# Substitutions in a minibinder against a Thermococcus DUF3783 protein

The target is a DUF3783 domain-containing protein from Thermococcus.

Target sequence: MPKVLAIGFSREELDLLRKTLEVPVECVSRDCLQMPVSEVFESAKGDECPWHERKFVLMADVDGRAIREIIGKVKKLGLGRVIFAAPTEVSMKWTLDELLKELVEEDDYFRALSWAKKNVKKGPFLDFKP

Starting binder sequence: SNEEKKRELRELLKQAKKALKKSGKEGERLAKRLAKDVERFAKSLSGSAEIEVFVAYLRKLAKILESGSARERARALERLKKVLRHAIEHMFVN

A model of the two together, with the target as the first chain:
């Protein structure tokens, strides 16, 4: 069954996600951090979503078209930067904490890459390597 | 050339996929070989600040593949796949 887990969203933002997405959206409690991701998807329920400084939308049992649709719909809501992931057969076995840490590191890399690309366009000093 | 670099990236991506499918000693062996190839590839690159960020990250992942636990290596391999795919699609184009 297709499902979305939301982390880092306020209650108002969660309400928007639930209104917009055609799949179930569940808030994930901080207590789930040491659970395998697959179990979090099966048993997730909680009232507190905003405990992480970054926003995550985790997706299960969705194909590539559904993933693109969910990403597009969430981005149109204007909720700031959101980290999207559809955990693999491998990462479903990680703890939620491990997955979120990996996603944060990945997000950090792409932010650094984007910043470096913009600075190359600012001037020649950023292009020079001896 | 960009086409030569993309060919090298595709080979590294193939190795990462293969290493993820193997377990035990064979998976470890493939990951350590991949680490050496990634490091060699990273050393062959120079240029923009964008390339420097990419190189630094590749070298970080290579170290994890060489000396990490099985769990750490698997995470690094998944990350390496994403980074390589992105580079092929967005960084070495004309």
């Amino acid at each position: 069954m297709p499902k979305v887990l939301a982390i880092g969203f306020s209650r108002e933002e969660l309400d928007l996600l639930r209104k917009t997405l055609e799949v179930p959206v569940e808030c994930v409690s901080r207590d789930c951090l040491q659970m395998p991701v697959s179990e979090v998807f099966e048993s997730a329920k909680g009232d507190e979503c905003p405990w992480h400084e970054r926003k995550f939308v985790l997706m299960a049992d969705v194909d590539g078209r559904a993933i693109r649709e969910i990403i597009g719909k969430v981005k149109k809501l204007g909720l700031g930067r959101v980290i999207f992931a559809a955990p693999t057969e491998v990462s479903m076995k990680w703890t939620l904490d491990e997955l979120l840490k990996e996603l944060v590191e990945e997000d950090d890399y792409f932010r650094a890459l984007s910043w470096a690309k913009k600075n190359v366009k600012k001037g020649p000093f950023l292009d020079f390597k001896p | 050339s960009n086409e030569e670099k993309k060919r090298e990236l595709r080979e590294l991506l193939k190795q990462a996929k293969k290493a993820l499918k193997k377990s035990g000693k064979e998976g470890e062996r493939l990951a350590k070989r991949l680490a050496k190839d990634v490091e060699r590839f990273a050393k062959s690159l120079s240029g923009s600040a964008e390339i420097e960020v990419f190189v630094a990250y590749l070298r970080k992942l290579a170290k994890i593949l060489e000396s990490g636990s099985a769990r750490e290596r698997a995470r690094a391999l998944e990350r390496l796949k994403k980074v390589l795919r992105h580079a092929i699609e967005h960084m070495f184009v004309n």

Every structure here is a prediction, and every statement about binding is inferred from those predictions rather than measured.

## Design 1: A49E, F54Y, Y57F

With A49E, F54Y and Y57F in binder helix 3, predicted affinity decreases sharply. Originally, A49 rests against target A116, F54 grazes target Y109 and L113, and Y57 lies against Y109. The variant cannot be placed reliably on the target. A charge beside nonpolar A116 could be costly, but the three effects cannot be separated. The starting design remains the incumbent, the best design so far.

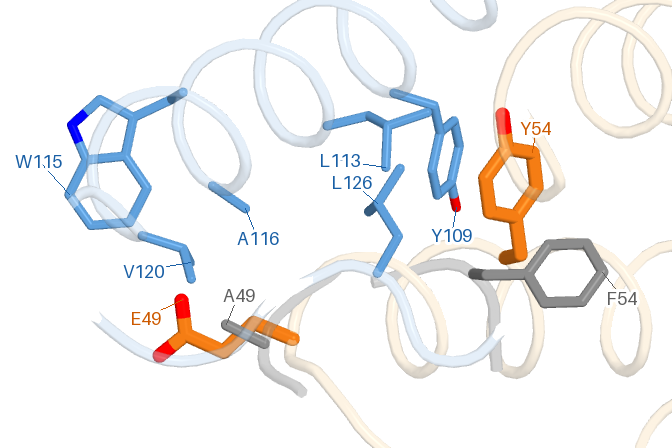
A49E and F54Y near target Y109, L113 and A116, with old side chains in gray, new ones in orange and target residues in blue. These views use one predicted model apiece and draw its polar contacts as dashes; some don't hold up in repeat predictions, and the text doesn't count them.

## Design 2: Y57H

Y57H alone makes the modelled interaction stronger. Both tyrosine and histidine at this helix 3 position lie against target Y109, so the contacts do not explain the gain. Histidine keeps a flat aromatic ring while being smaller, which may suit the space. Y57H is carried forward in the new incumbent.

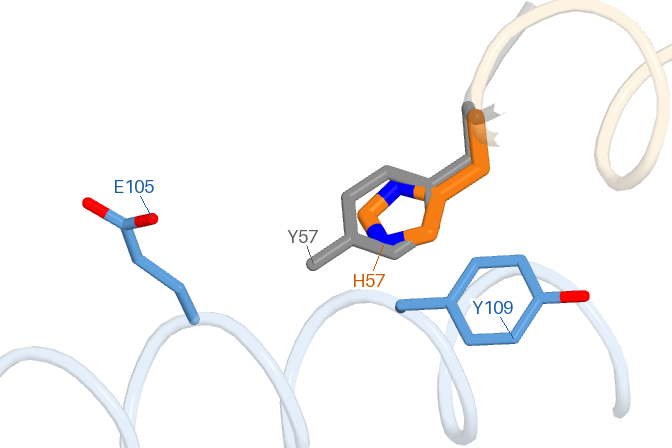
Y57H with target E105 and Y109.

## Design 3: R71E, E78Q, H86Q

The helix 4 combination R71E, E78Q and H86Q is disfavored by the calculation. Binder R71 forms a salt bridge with target E98, whereas E71 brings a like charge close to it. E78 hydrogen-bonds to target T88 and leans on W94, but Q78 only brushes V90. Q86 keeps the histidine's contact with target F110.

The binder also shifts, gaining contact with target A116 while its R79 and K82 pack less against target E102 and E106. Repulsion is a plausible contributor, though it is not isolated.

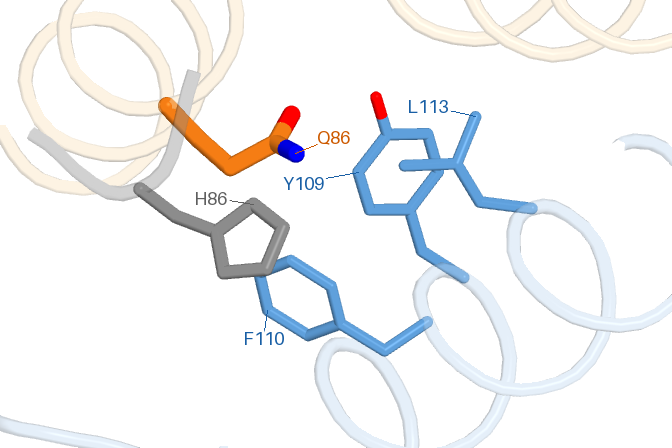
H86Q with target Y109, F110 and L113.

## Design 4: H57Y, E78S, H86M

Restoring tyrosine with H57Y, together with E78S and H86M, makes the modelled interaction much weaker. The binder adopts a different pose, in which Y57 hydrogen-bonds to target E105 and touches D108, Y109 and A112. M86 leaves target F110 for L113, A116 and K117, while the short S78 loses the glutamate's hold on target T88 and W94. New contacts in a rearranged complex need not make up for the old ones.

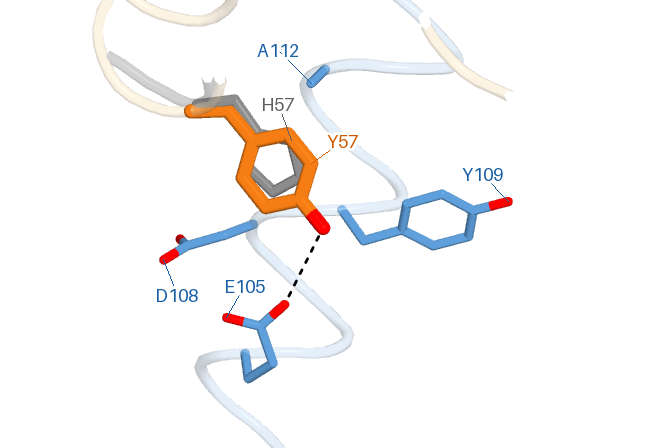
H57Y with target E105, D108, Y109 and A112, the old binder laid onto the new pose.

## Design 5: M91F

M91F leaves predicted affinity essentially unchanged. Methionine and phenylalanine at this end of helix 4 both cover target L113, as suits hydrophobic side chains, although binder E50 loses its own contact with that leucine. The larger ring brings no net advantage, and the incumbent keeps M91.

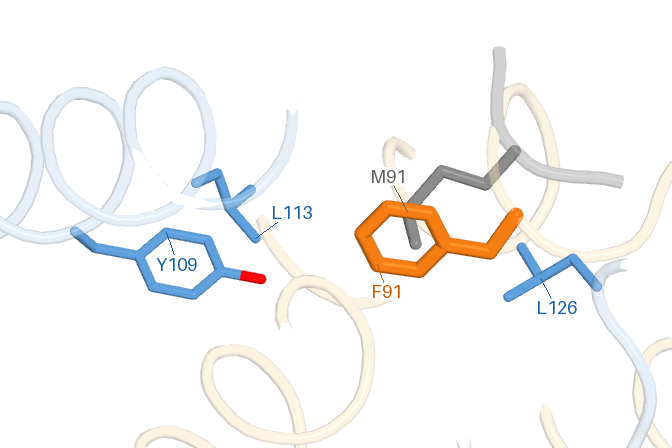
M91F with target Y109, L113 and L126.

## Design 6: E50R, F54W, K82A

The calculation strongly disfavors E50R, F54W and K82A together. In the incumbent, E50 lies along target L113 and K117, F54 sits at the margin of the interface, and K82 pairs with target E106. No dependable complex emerges for the variant. Arginine near a target lysine, a bulkier ring and a deleted salt bridge are all possible causes.

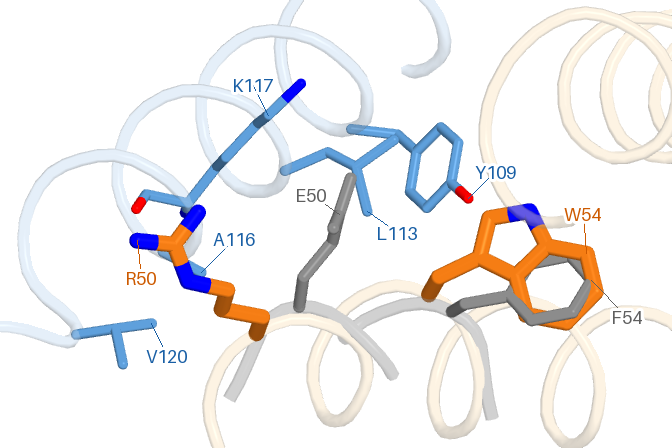
E50R and F54W near target Y109, L113 and K117, the variant laid onto the earlier design's pose.

## Design 7: L20F, V53G, M91L

Predicted affinity falls steeply with L20F, V53G and M91L. In helix 1, F20 makes fuller contact with target V90 than leucine does. However, V53 nestles among target Y109, A112 and L113, and glycine leaves only faint contact there. L91 also fails to maintain the methionine's contact with L113.

Lost hydrophobic packing is a reasonable explanation, and glycine may also destabilize helix 3, but no single substitution can be blamed.

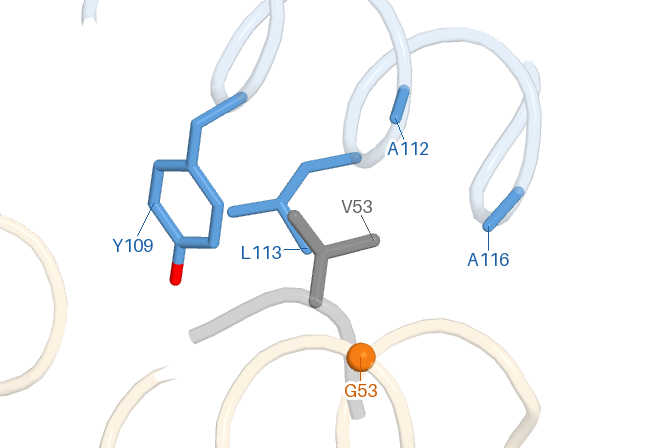
V53G with target Y109, A112, L113 and A116.

## Design 8: A49M, F54Y, R75K

Combining A49M, F54Y and R75K greatly weakens the modelled interaction. Binder A49 and F54 touch the target only lightly, whereas R75 in helix 4 lies against target W94 and forms a salt bridge with E98. The variant's placement is too uncertain to assign contacts. Lysine preserves the charge but lacks arginine's flat guanidinium group, which suits aromatic neighbors; the larger helix 3 residues could equally be responsible.

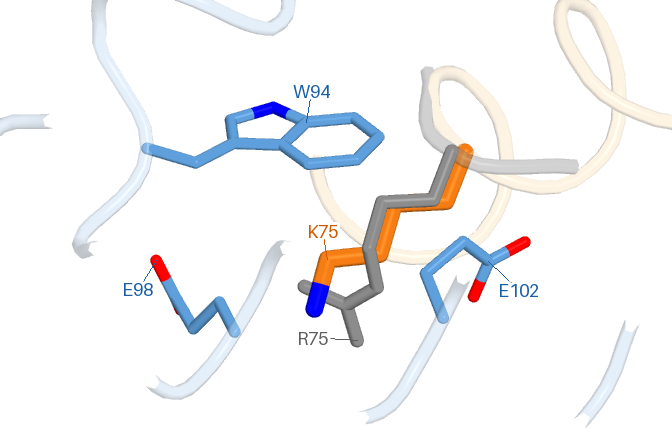
R75K with target W94, E98 and E102.

## Design 9: A49Y, R75D, K82N

A49Y, R75D and K82N are heavily disfavored by the calculation, which again finds no reliable binding arrangement. Binder R75 and K82 normally pair with target E98 and E106. Reversing one charge and neutralizing the other probably makes helix 4 a poorer match for this acidic surface. The large tyrosine replacing A49, near target A116 and V120, is a further unknown.

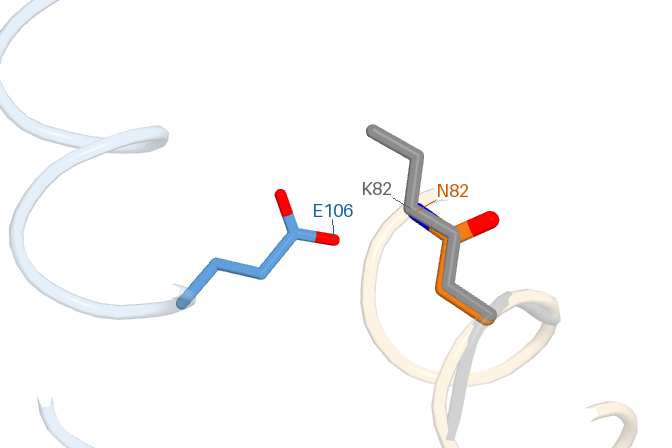
K82N with target E106, the variant laid onto the earlier design's pose.

## Design 10: E50R, E78Q, R79I

With E50R, E78Q and R79I, the modelled interaction becomes far weaker, and the binder's position is unresolved. The incumbent uses E50 against target L113 and K117, E78 against T88 and W94, and R79 in salt bridges with E102 and E105. Isoleucine cannot form such bridges, but with changes spread across the interface, its share of the loss is unknown.

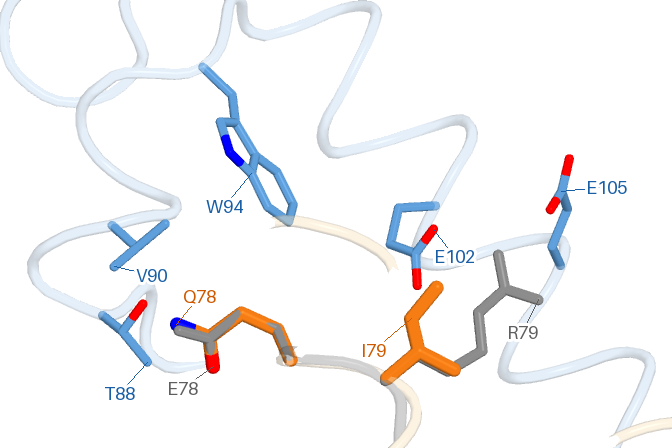
R79I and E78Q near target T88, W94, E102 and E105, the variant laid onto the earlier design's pose.

## Design 11: K82E

Predicted affinity decreases with the single substitution K82E. The lysine's salt bridge with target E106 gives way to neighboring negative charges. Binder R75 picks up a salt bridge with target E102, but this does not compensate. The isolated change supports a preference for positive charge at position 82, consistent with the designs containing alanine or asparagine there.

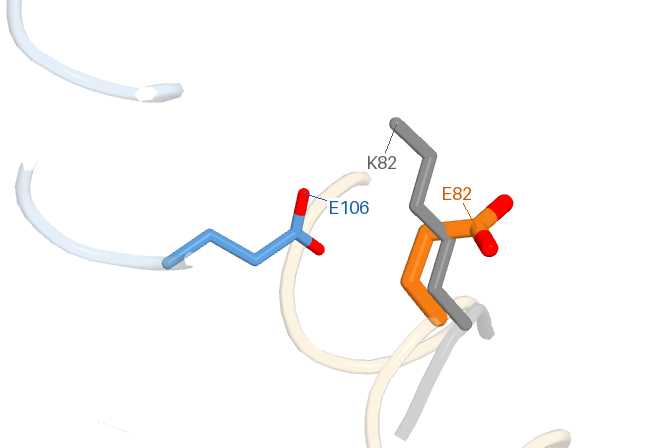
K82E with target E106.

## Design 12: A35S, A74E, V93P

A35S, A74E and V93P together produce a large increase in predicted affinity. Position 35 in helix 2 and position 93 in the terminal loop have no persistent contact with the target before or after. In helix 4, A74 only skims target V90 and W94, while E74 rests on V90 and hydrogen-bonds to W94. Binder L20 also gains packing with V90, and R71 with W94.

Glutamate suits this spot because its methylene groups can cover a valine while its carboxylate accepts a hydrogen bond from the indole NH. A74E is thus the likeliest contributor, but it is not tested alone. All three substitutions join Y57H in the new incumbent.

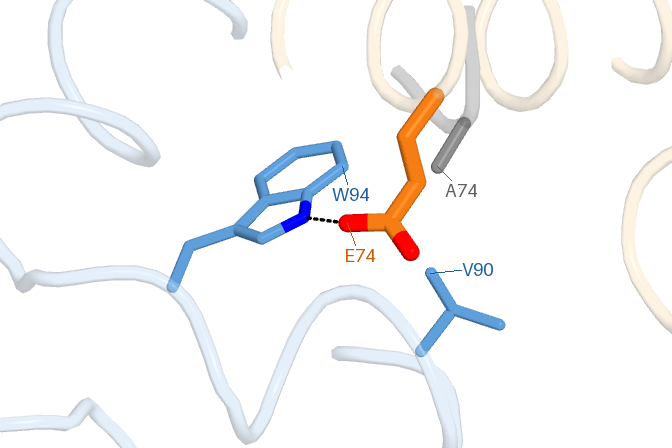
A74E with target V90 and W94.

## Design 13: E78L

E78L weakens the modelled interaction. Leucine retains the glutamate's packing against target V90 and W94 but gives up contact with T88, including the hydrogen bond. Binder L20 also loses contact with V90, and R75 loses its bridge to target E98. Hydrophobic contact alone appears insufficient here, perhaps because the carboxylate helps position the helix.

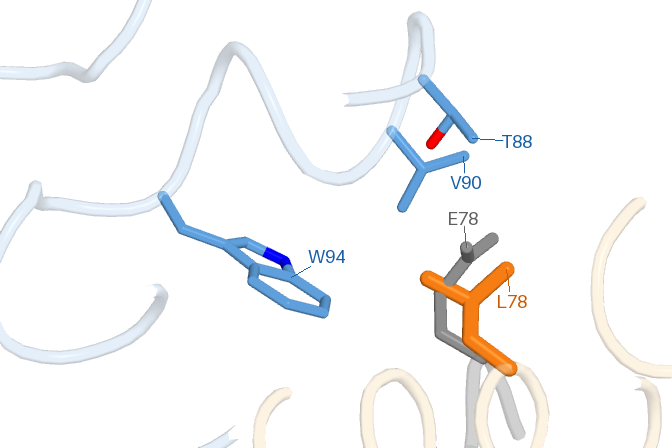
E78L with target T88, V90 and W94.

## Design 14: A49Q, R75N, K82Y

The calculation disfavors A49Q, R75N and K82Y by a wide margin. Q49 reaches target W115 as well as A116, and N75 hydrogen-bonds to target W94 and touches E102. Y82 meets target F110, P124 and F125 and hydrogen-bonds to the G123 backbone. Binder E50 even gains a salt bridge with target K117.

Against these additions, the bridges from R75 to target E98 and from K82 to target E106 disappear. The result suggests that those charge pairs matter more than the added surface.

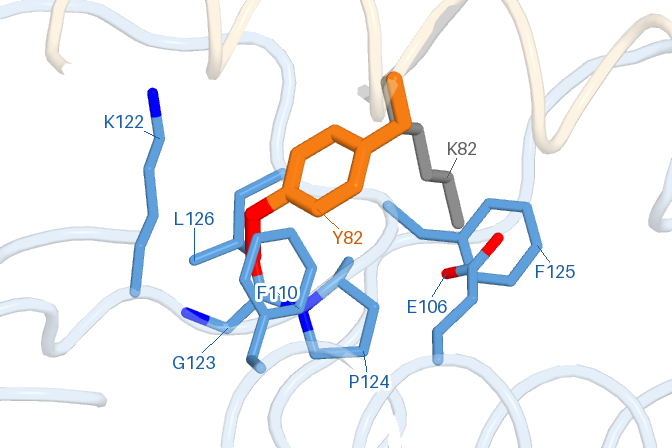
K82Y with target E106, F110, G123, P124 and F125.

## Design 15: R79E

On its own, R79E causes a large drop in predicted affinity. Arginine bridges target E102 and E105, and with glutamate in its place no trustworthy complex is obtained. A carboxylate facing this acidic cluster would be expected to turn attraction into repulsion. The effect exceeds that of K82E, suggesting that position 79 is especially sensitive to charge.

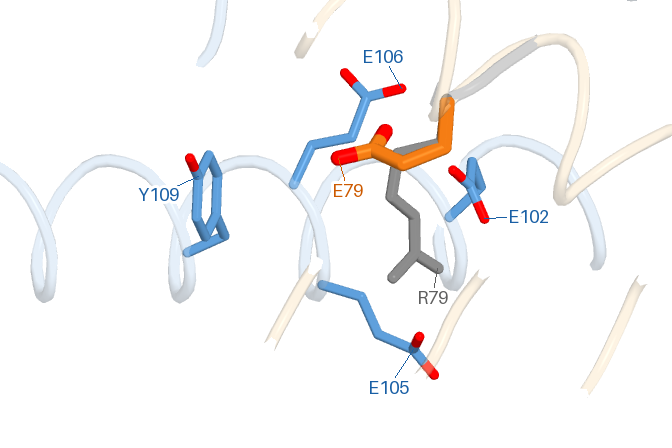
R79E with target E102, E105, E106 and Y109, the variant laid onto the earlier design's pose.

## Design 16: F54T, R71V, E78Y

The modelled interaction is much weaker with F54T, R71V and E78Y. T54 gains a hydrogen bond to target Y109, but V71 loses the arginine's contact with target W94 and its bridge to E98. Y78 touches target T88 and W94 without hydrogen-bonding to T88.

Binder R75 switches its salt bridge from target E98 to E102, while L20 and M91 lose contact with target V90 and L113. The loss of charge pairing at E98 may contribute, among several simultaneous changes.

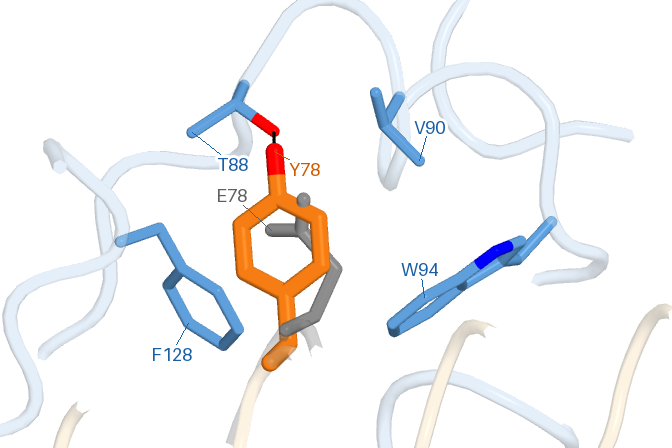
E78Y with target T88, V90, W94 and F128.

## Design 17: E50Y, R75F, E78Q

Predicted affinity decreases markedly with E50Y, R75F and E78Q. Y50 preserves contact with target L113 and K117, and Q78 keeps the hydrogen bond to target T88, though it packs less against T88 and V90. F75 touches target W94, E98 and E102 but cannot form the arginine's salt bridge. Binder S48 gains contact with target V120, while R79 packs less against E102.

An uncharged ring beside target glutamates is a plausible liability, although the other substitutions may share the cost.

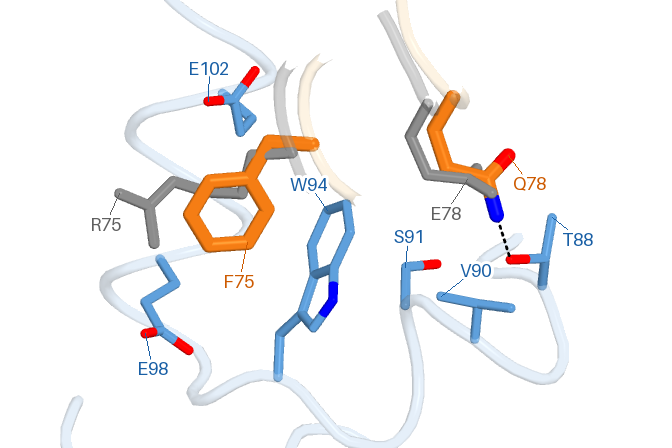
E78Q and R75F with target T88, V90, W94, E98 and E102.

## Design 18: R79L

R79L is disfavored by the calculation. Leucine sits against target E102, E105 and E106 without the arginine's salt bridges, and binder E78 loses packing with target T88. The penalty is smaller than for R79E, which fits an electrostatic reading: positive is preferred, neutral loses attraction, and negative adds repulsion.

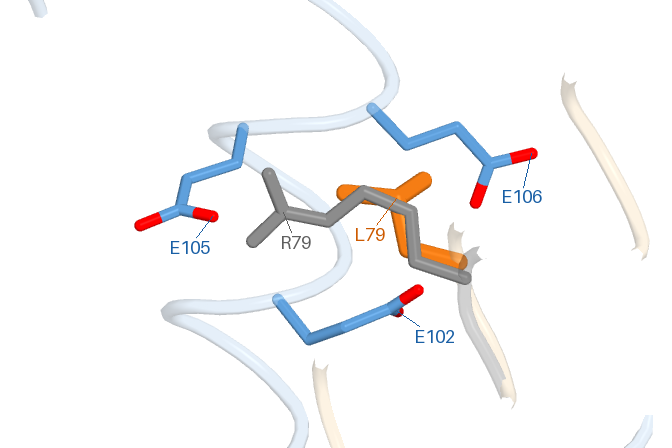
R79L with target E102, E105 and E106.

## The final design and what the target wants

The best design overall is design 12, carrying A35S, Y57H, A74E and V93P. Its predicted affinity is far higher than that of the starting binder, and its interface is modelled with confidence.

Final binder sequence: SNEEKKRELRELLKQAKKALKKSGKEGERLAKRLSKDVERFAKSLSGSAEIEVFVAHLRKLAKILESGSARERERALERLKKVLRHAIEHMFPN

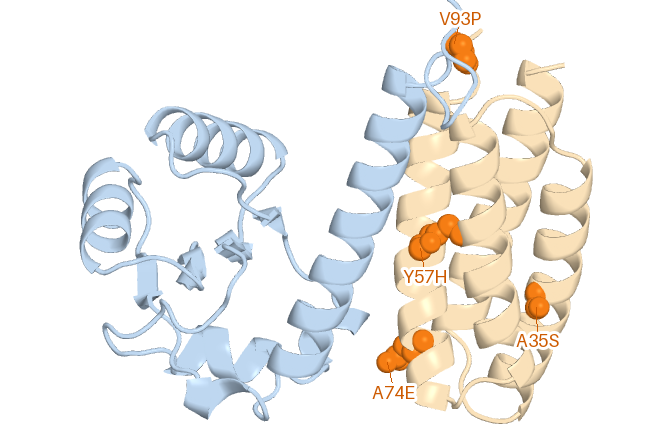
The final complex, with the target in pale blue, the binder in pale orange and side chains that differ from the start as orange spheres.

The predictions favor positive side chains along binder helix 4: R71 and R75 facing target E98 and W94, R79 between E102 and E105, and K82 opposite E106. Single substitutions support this at positions 79 and 82, while the evidence for 71 and 75 comes from combinations.

Around target T88, V90 and W94, they favor side chains that both pack and accept hydrogen bonds, namely binder E74 and E78, with L20 alongside. On the surface formed by target Y109, F110, A112 and L113, binder V53, H57, V83, H86 and M91 provide hydrophobic or ring contacts, with E50 lying along target L113 and K117. Histidine is preferred to tyrosine at 57, and methionine and phenylalanine fare alike at 91.

The calculations argue against negative charge facing the target's glutamates and against trading salt bridges, or the hydrogen bond from E78, for more nonpolar contact. More tentatively, they discourage glycine at 53, larger residues at 49 and replacing F54, changes seen only in combination with others.